A minibinder against holo-[acyl-carrier-protein] synthase

The binder covers a mostly helical surface of holo-[acyl-carrier-protein] synthase, where a hydrophobic patch lies among glutamate, glutamine and threonine side chains and the exposed backbone of short loops. All structures here are computed, and the effect of each replacement is likewise inferred from prediction rather than measured.

Target sequence: MAQILGIGTDIVECLRIAQMIERHGELFITRVYTPHEIQYCQSRKAATQHFAGRWAAKEAVLKALGTGWRKGISWRDIEIRNAPGGRPSVALRGGARDVVEQLGITEMHISISHCRSHATAYALAEGPDKGSDDEEDDDELDEL

Starting binder: MESLEEQFEKAVEEYRRLTGEEPEKAIRRYRYYKERGFKGLANLLVEGFMYRVKQLEKKKEKQ

A model of the two together, with the target as the first chain:
């Protein structure tokens, strides 16, 4: 059974994100969001909610890692992506990926929800189960 | 009811009334997003600006 190595959650007011973008403009947007995230969120009818959802998801992922932002992790290292049906997933790069590898995280799962006023997200860091270190040996046995 | 542009223009007029100043950055950013077809960012900027104006109104009411 895969182990749970960390869990994180966050909630943010959508208007807080709107205020940050209004006040700081492209400097804030490009610091926090990747080009793909910006294009996705701005194309949605509820754009503010989607920007807020990604903010909450990045915070939740960071909490699941347990390191805080001070470990050389940038906001853009945590990229939220969507399948055509809208299901979110996360791609980890740079400092975030280094931490994932150091902690033995094999998968990062996310879930995002929002309403008009707030966005929330959950992140679950999955690791190998106790038997995963034996897989090299098990490959030969499985051929039997 | 009101278009996004009408909502923004009302907020700009209220900002001028409360501060005596032109909200130049907000106007320039709104035009930039609107002209490029970034509807979501234009809408988000108007939401953020309207909230900022609302907070300015609240400060004046407490004085």
């Amino acid at each position: 059974m895969a182990q749970i190595l960390g869990i994180g959650t966050d909630i943010v007011e959508c208007l807080r994100i709107a205020q940050m973008i209004e006040r700081h403009g492209e400097l804030f947007i490009t610091r926090v969001y990747t080009p793909h995230e910006i294009q996705y969120c701005q194309s949605r009818k509820a754009a503010t909610q989607h920007f807020a959802g990604r903010w909450a998801a990045k915070e939740a992922v960071l909490k699941a890692l347990g390191t805080g932002w001070r470990k050389g992790i940038s906001w853009r290292d945590i990229e939220i992506r969507n399948a055509p049906g809208g299901r979110p997933s996360v791609a980890l790069r740079g400092g975030a990926r280094d931490v994932v590898e150091q902690l033995g995280i094999t998968e990062m799962h996310i879930s995002i929800s929002h309403c008009r006023s707030h966005a929330t997200a959950y992140a679950l860091a999955e690791g190998p189960d106790k038997g995963s270190d034996d897989e090299e040996d098990d490959d030969e046995l499985d051929e039997l | 009811m009101e278009s996004l542009e009408e909502q923004f223009e009302k907020a700009v007029e209220e900002y001028r009334r409360l501060t005596g100043e032109e909200p130049e950055k907000a106007i320039r950013r709104y035009r930039y997003y609107k002209e490029r077809g970034f509807k979501g960012l234009a809408n988000l900027l108007v939401e953020g600006f309207m909230y900022r104006v609302k907070q300015l109104e609240k400060k004046k009411e407490k004085q």

In the binder's third helix, Leu41 rests against target Gln42 and Phe51, and Leu44 against target Ala18, Ile21, Thr48 and Phe51. Binder Gly40 and Glu47 hydrogen-bond to the target's Gln42 backbone and Thr48 respectively, while Arg29 and Tyr33 of the second helix reach target Glu22 and Glu26. Each round modifies the best design so far, called the reference, and is compared with it.

Round 1 combines Y33R, Y51V and R52E, and predicted affinity decreases sharply. In the reference, binder Tyr33 bonds to target Glu26, Tyr51 covers target Leu15 and Gln19, and Arg52 forms a salt bridge with target Glu22. The variant cannot be placed reliably, but turning that bridge into a repulsion may contribute.

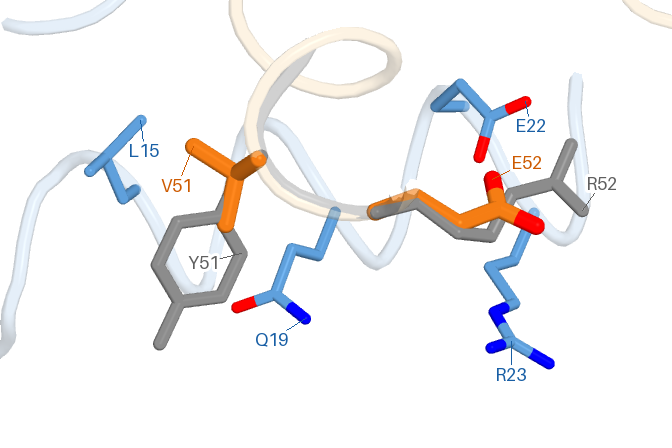
Y51V and R52E laid onto the reference pose, with old side chains gray, new ones orange, and target Leu15, Gln19, Glu22 and Arg23 blue. These views use one predicted model apiece and draw its polar contacts as dashes; the text counts only contacts that most of the models share.

With L41R and F49M in round 2, predicted binding is much weaker. Binder Leu41 ordinarily meets target Phe51, and Phe49 lies against target Glu22. The new contacts are uncertain, although burying a charge beside the target's aromatic ring would probably be costly.

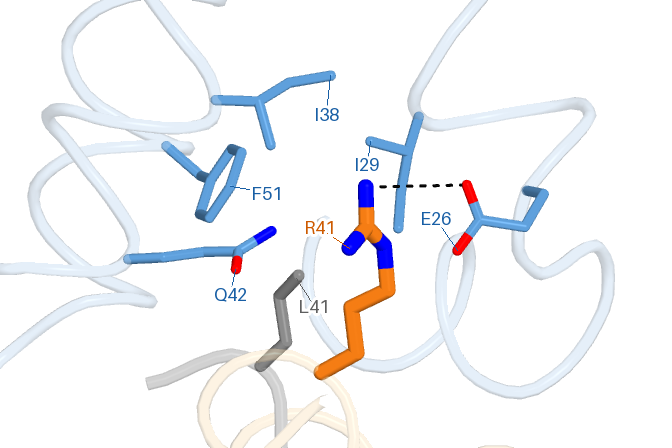
L41R near target Ile29, Ile38, Gln42 and Phe51.

Round 3 introduces G40H, L41V and G48L, with a large decrease in predicted affinity. Binder Gly40 bonds to the target backbone, and Gly48 grazes target Ala18, Gln19 and Glu22. No dependable pose emerges; added bulk might crowd these close approaches, while valine might fall short of target Phe51.

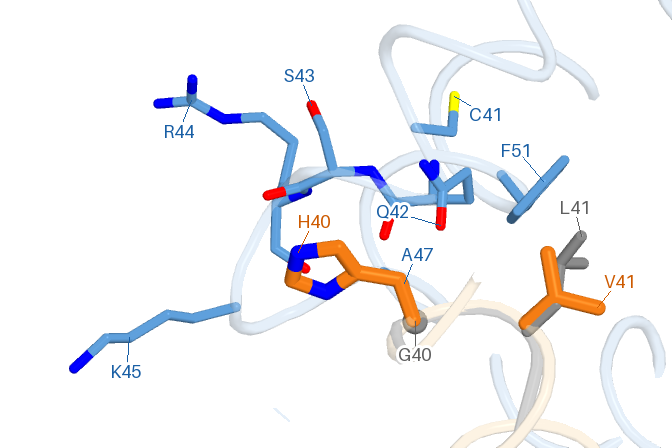
G40H and L41V on the reference pose, near target Gln42, Arg44 and Phe51.

Y33E and F49H, in round 4, also leave predicted binding far weaker. They remove the tyrosine bonded to target Glu26 and alter the ring lying on target Glu22. Repulsion from Glu26 is plausible, though the modelled complex is too uncertain to show it.

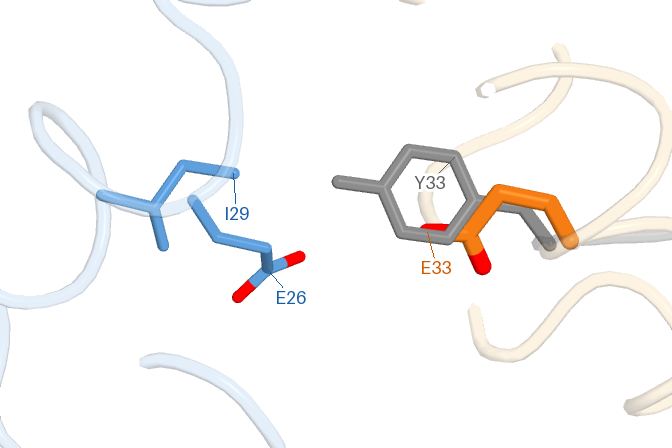
Y33E on the reference pose, beside target Glu26 and Ile29.

In round 5, R29Y, F38L and G40N greatly decrease predicted affinity. Binder Arg29 normally bonds to the backbone of target Glu22, while Phe38 and Gly40 engage target Gln42. Without a credible pose, the contacts do not explain the loss.

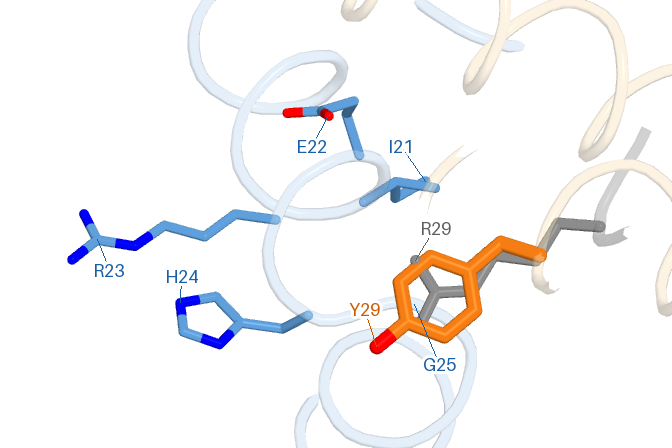
R29Y beside target Glu22, Arg23, His24 and Gly25.

Round 6 pairs F38T with L44W, and predicted binding is again much weaker. Binder Phe38 leans on target Gln42, and Leu44 sits amid target Ala18, Ile21, Thr48 and Phe51. Tryptophan may be too large for that space, but its placement is unresolved.

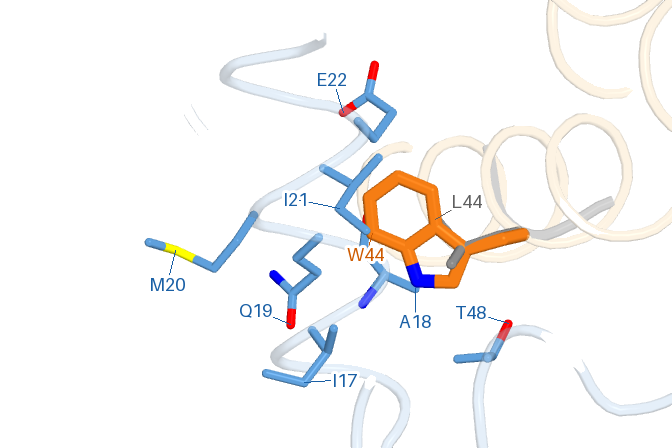
L44W on the reference pose, among target Ala18, Ile21 and Thr48.

Round 7 brings R29L, F38E and K39Y, and a steep decrease in predicted affinity. Leucine cannot offer arginine's side-chain hydrogen bonds to the backbone of target Glu22, and the other replacements alter the surroundings of target Gln42. Either could matter, as no trustworthy pose results. The starting design remains the reference.

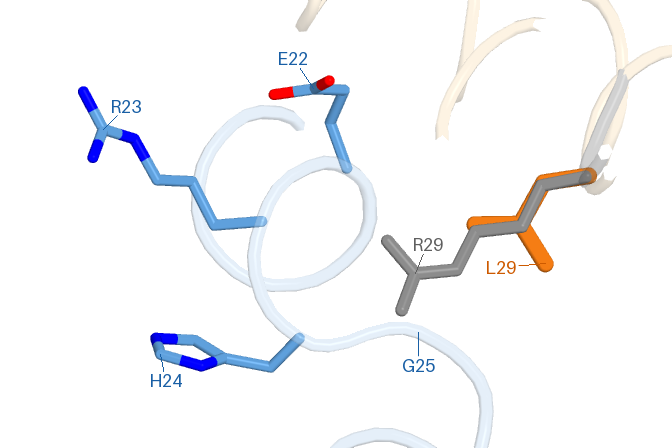
R29L on the reference pose, near target Glu22 and Gly25.

Round 8 makes L41I and Y51H, and predicted affinity increases. Binder Ile41 keeps leucine's packing against target Gln42 and Phe51. His51 still touches target Leu15 and now hydrogen-bonds to target Gln19, whose amide is a natural partner for an imidazole. Elsewhere, binder Arg29 and Gly40 gain bonds to the target's His24 backbone and Gln42 respectively, binder Leu45 meets target Ile21, and binder Tyr33 loses its bond to target Glu26. Neither replacement can be credited alone, and both enter the reference.

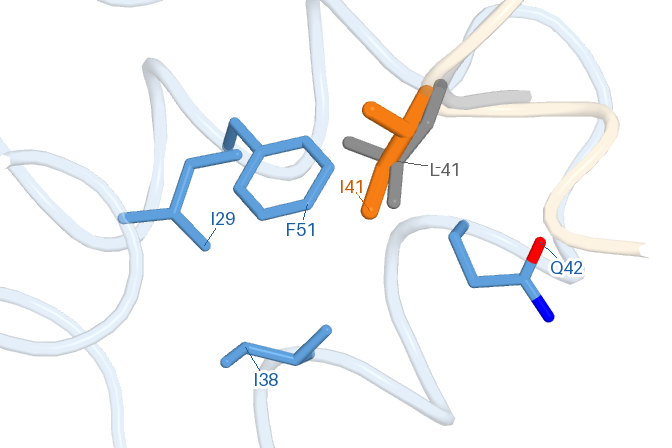
L41I among target Ile29, Ile38, Gln42 and Phe51.

After R29H, E47R and R52W in round 9, predicted binding is far weaker. The outgoing residues supply, respectively, bonds to the target backbone from Glu22 to His24, a bond to target Thr48 and the salt bridge with target Glu22. Disrupting these together may be why the variant finds no convincing position.

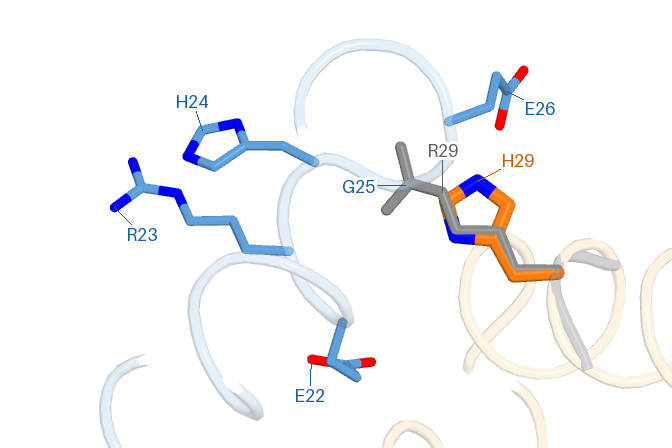
R29H on the reference pose, near target Glu22, His24 and Gly25.

Round 10 tries Y33F, I41V and F49M, which decrease predicted affinity substantially. Binder Tyr33 only brushes the target in this reference, whereas Ile41 packs against target Gln42 and Phe51, and Phe49 against target Glu22. Reduced packing is a possible cause, although the new contacts cannot be established.

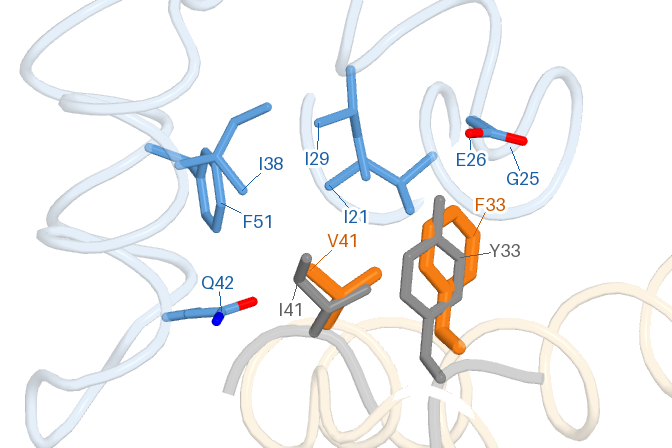
I41V and Y33F near target Glu26, Ile29, Gln42 and Phe51.

In round 11, F38S, L45M and E47S make predicted binding much weaker. Binder Phe38 contacts target Gln42, Leu45 target Ile21 and Glu22, and Glu47 target Thr48. The serines may be too short to reach their partners, but the pose is in doubt.

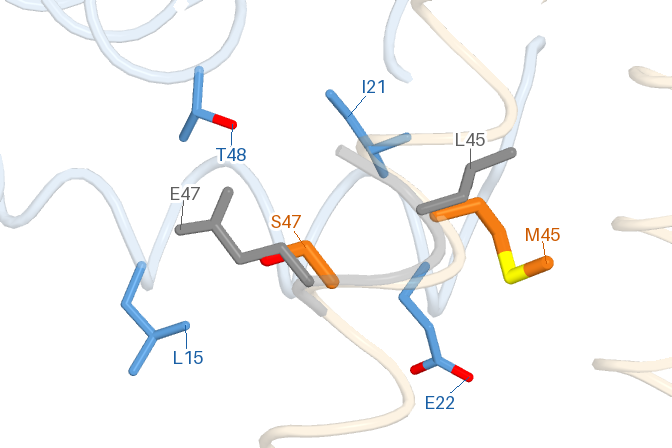
L45M and E47S near target Ile21, Glu22 and Thr48.

Y33L, I41F and E47K follow in round 12, and predicted affinity falls steeply. A rigid ring may not fit where binder Ile41 meets target Phe51, and lysine cannot accept a hydrogen bond from target Thr48 as glutamate can. No reliable structure is available to test either idea.

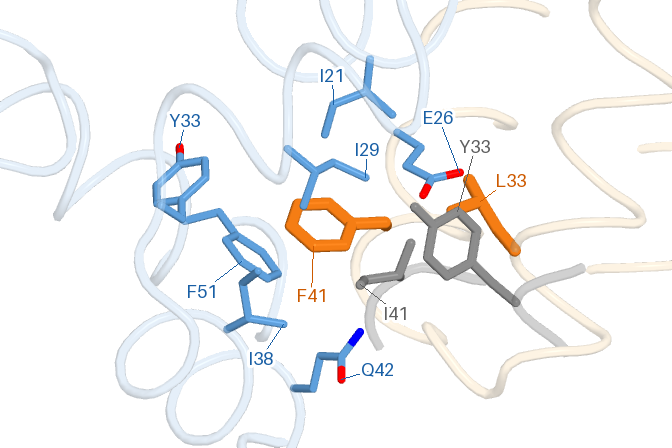
I41F and Y33L near target Glu26, Ile29, Ile38 and Phe51.

Round 13 combines I41F, L44I and F49L, giving far weaker predicted binding. The original side chains cover the target's hydrophobic patch and Glu22. All the replacements are hydrophobic, yet the variant has no well-defined pose, which suggests that shape matters as well.

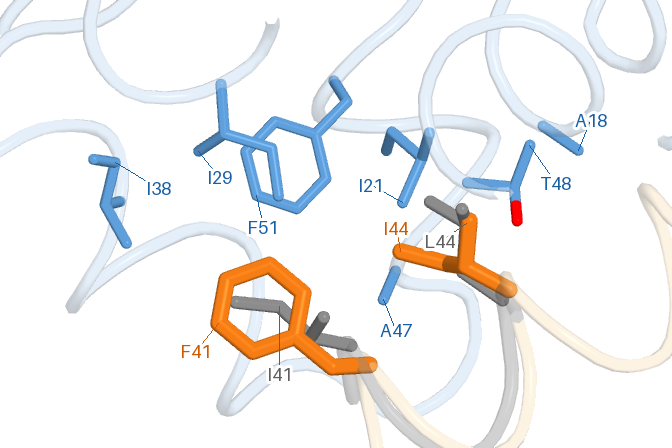
L44I and I41F among target Ala18, Ile21, Thr48 and Phe51.

With F38K, L44T and L45A in round 14, predicted binding is stronger. Binder Thr44 gives up leucine's contact with target Phe51 but still packs against target Ala18, Ile21 and Thr48, and it adds hydrogen bonds to the side chain and backbone of Thr48. Its methyl and hydroxyl groups seem suited to this partly polar site. Binder Lys38 preserves the contact with target Gln42, Ala45 largely withdraws from target Ile21 and Glu22, and Tyr33 bonds to target Glu26 again. Binder Arg29 loses its bonds to target Arg23 and His24. The gain belongs to the replacements jointly, and all are carried forward.

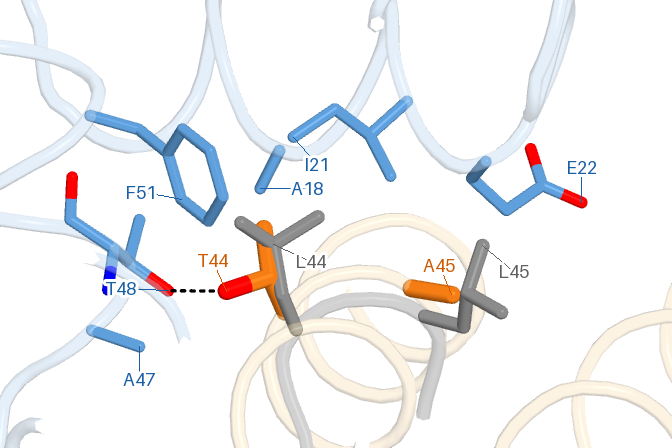
L44T and L45A near target Ala18, Ile21, Glu22 and Thr48.

Round 15 introduces R29N and G40N, and predicted affinity is essentially unchanged. Binder Asn29 keeps a bond to the backbone of target Glu22 and adds that of Ile21, but loses arginine's packing. Binder Asn40 extends glycine's hold on target Gln42 to target Arg44, through packing and bonds to the backbone. Gains and losses may cancel, and the reference stands.

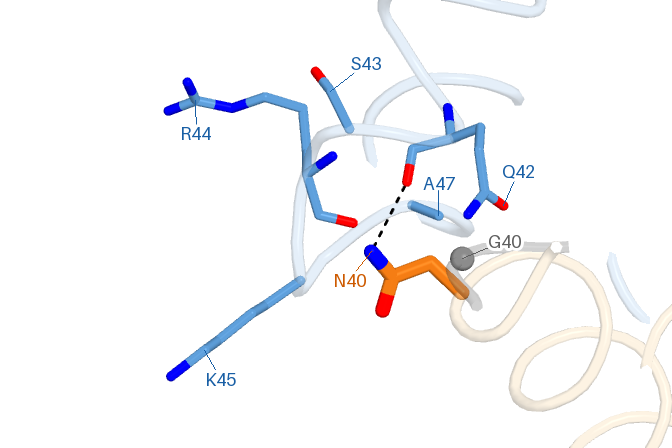
G40N beside target Gln42, Ser43 and Arg44.

In round 16, K25Y, T44M and H51T produce a large decrease in predicted affinity. Binder Tyr25 engages target Glu22, where lysine only skimmed target Arg23. Binder Met44 reaches target Phe51 but forfeits threonine's bonds to target Thr48, and Thr51 no longer touches target Leu15. Binder Phe49 also leaves target Glu22. The new contacts apparently fail to compensate for those lost.

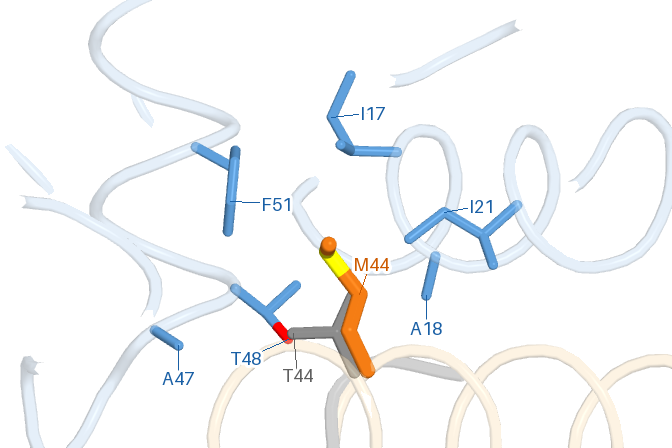
T44M among target Ala18, Ile21, Thr48 and Phe51.

Round 17 makes R29N, Y33F and G40N, and predicted affinity increases. Binder Phe33 trades tyrosine's hydrogen bonds with target Glu26 for packing across target Ile21, Gly25, Glu26 and Ile29. Binder Asn29 bonds to the target backbone at Glu22 and Arg23, and Asn40 at Gln42 and Arg44. Only Y33F distinguishes this variant from round 15, so it accounts for the gain when both asparagines are present. Without its hydroxyl, the ring probably settles more readily against the isoleucines. All three replacements join the reference.

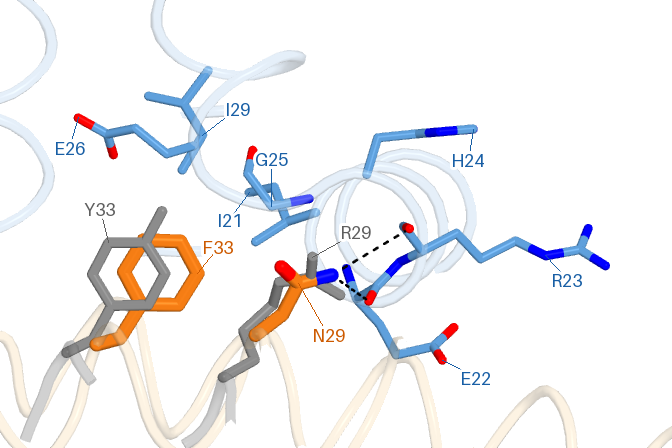
R29N and Y33F near target Ile21, Glu22, Gly25, Glu26 and Ile29.

T44G, E47L and G48Q, in round 18, make predicted binding much weaker. Binder Gly44 scarcely reaches target Thr48 and Leu47 has no persistent partner, so both positions lose their hydrogen bonds to that threonine. Binder Gln48 packs against target Ala18, Gln19 and Glu22 more fully than glycine does, seemingly without offsetting the loss.

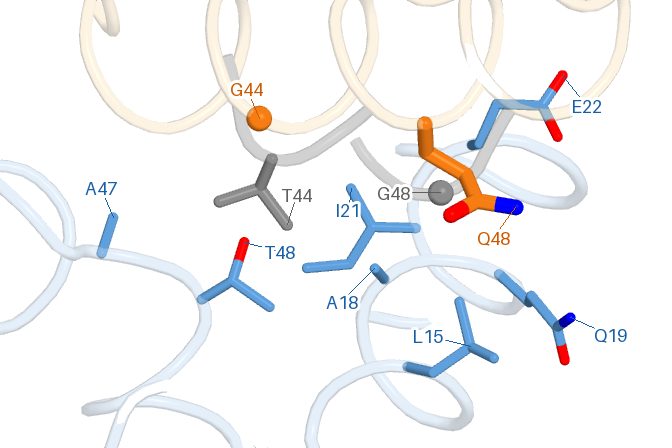
T44G and G48Q near target Ala18, Gln19, Glu22 and Thr48.

The best design overall is that of round 17, carrying R29N, Y33F, F38K, G40N, L41I, L44T, L45A and Y51H. Its interface is modelled with confidence, and its predicted binding is far stronger than that of the starting design.

Final binder: MESLEEQFEKAVEEYRRLTGEEPEKAIRNYRYFKERGKKNIANTAVEGFMHRVKQLEKKKEKQ

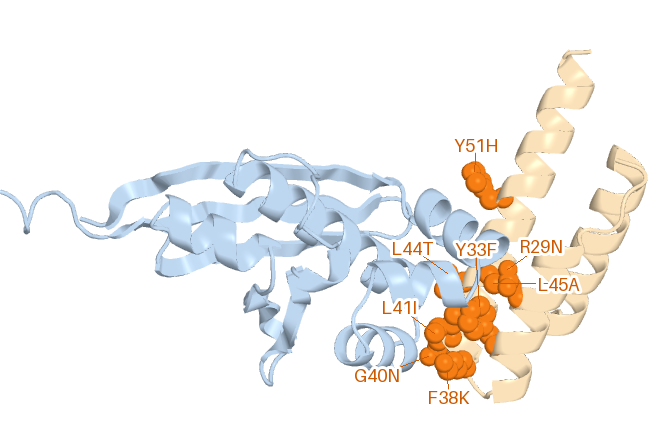
The final complex, with the target pale blue, the binder pale orange and side chains that differ from the start as orange spheres.

Against this target, the predictions favor a closely fitted hydrophobic centre bordered by hydrogen bonds. Phenylalanine at binder position 33 and isoleucine at 41 together cover target Ile21, Ile29 and Phe51, while threonine at 44 and glutamate at 47 bond to target Thr48. Binder positions 29 and 40 accommodate asparagines that bond to exposed target backbone, though these bring no clear gain by themselves. The favored design also has histidine at 51 against target Leu15 and Gln19, and keeps binder Phe49 and Arg52 on target Glu22.

The predictions disfavor variants with a charged, aromatic or smaller residue at binder position 41, tryptophan or glycine at 44, or bulk at 48, as well as those that lose binder Glu47 or set acids opposite target Glu22 and Glu26. Because each of these changes comes with other replacements, the cautions apply most firmly to the combinations tried.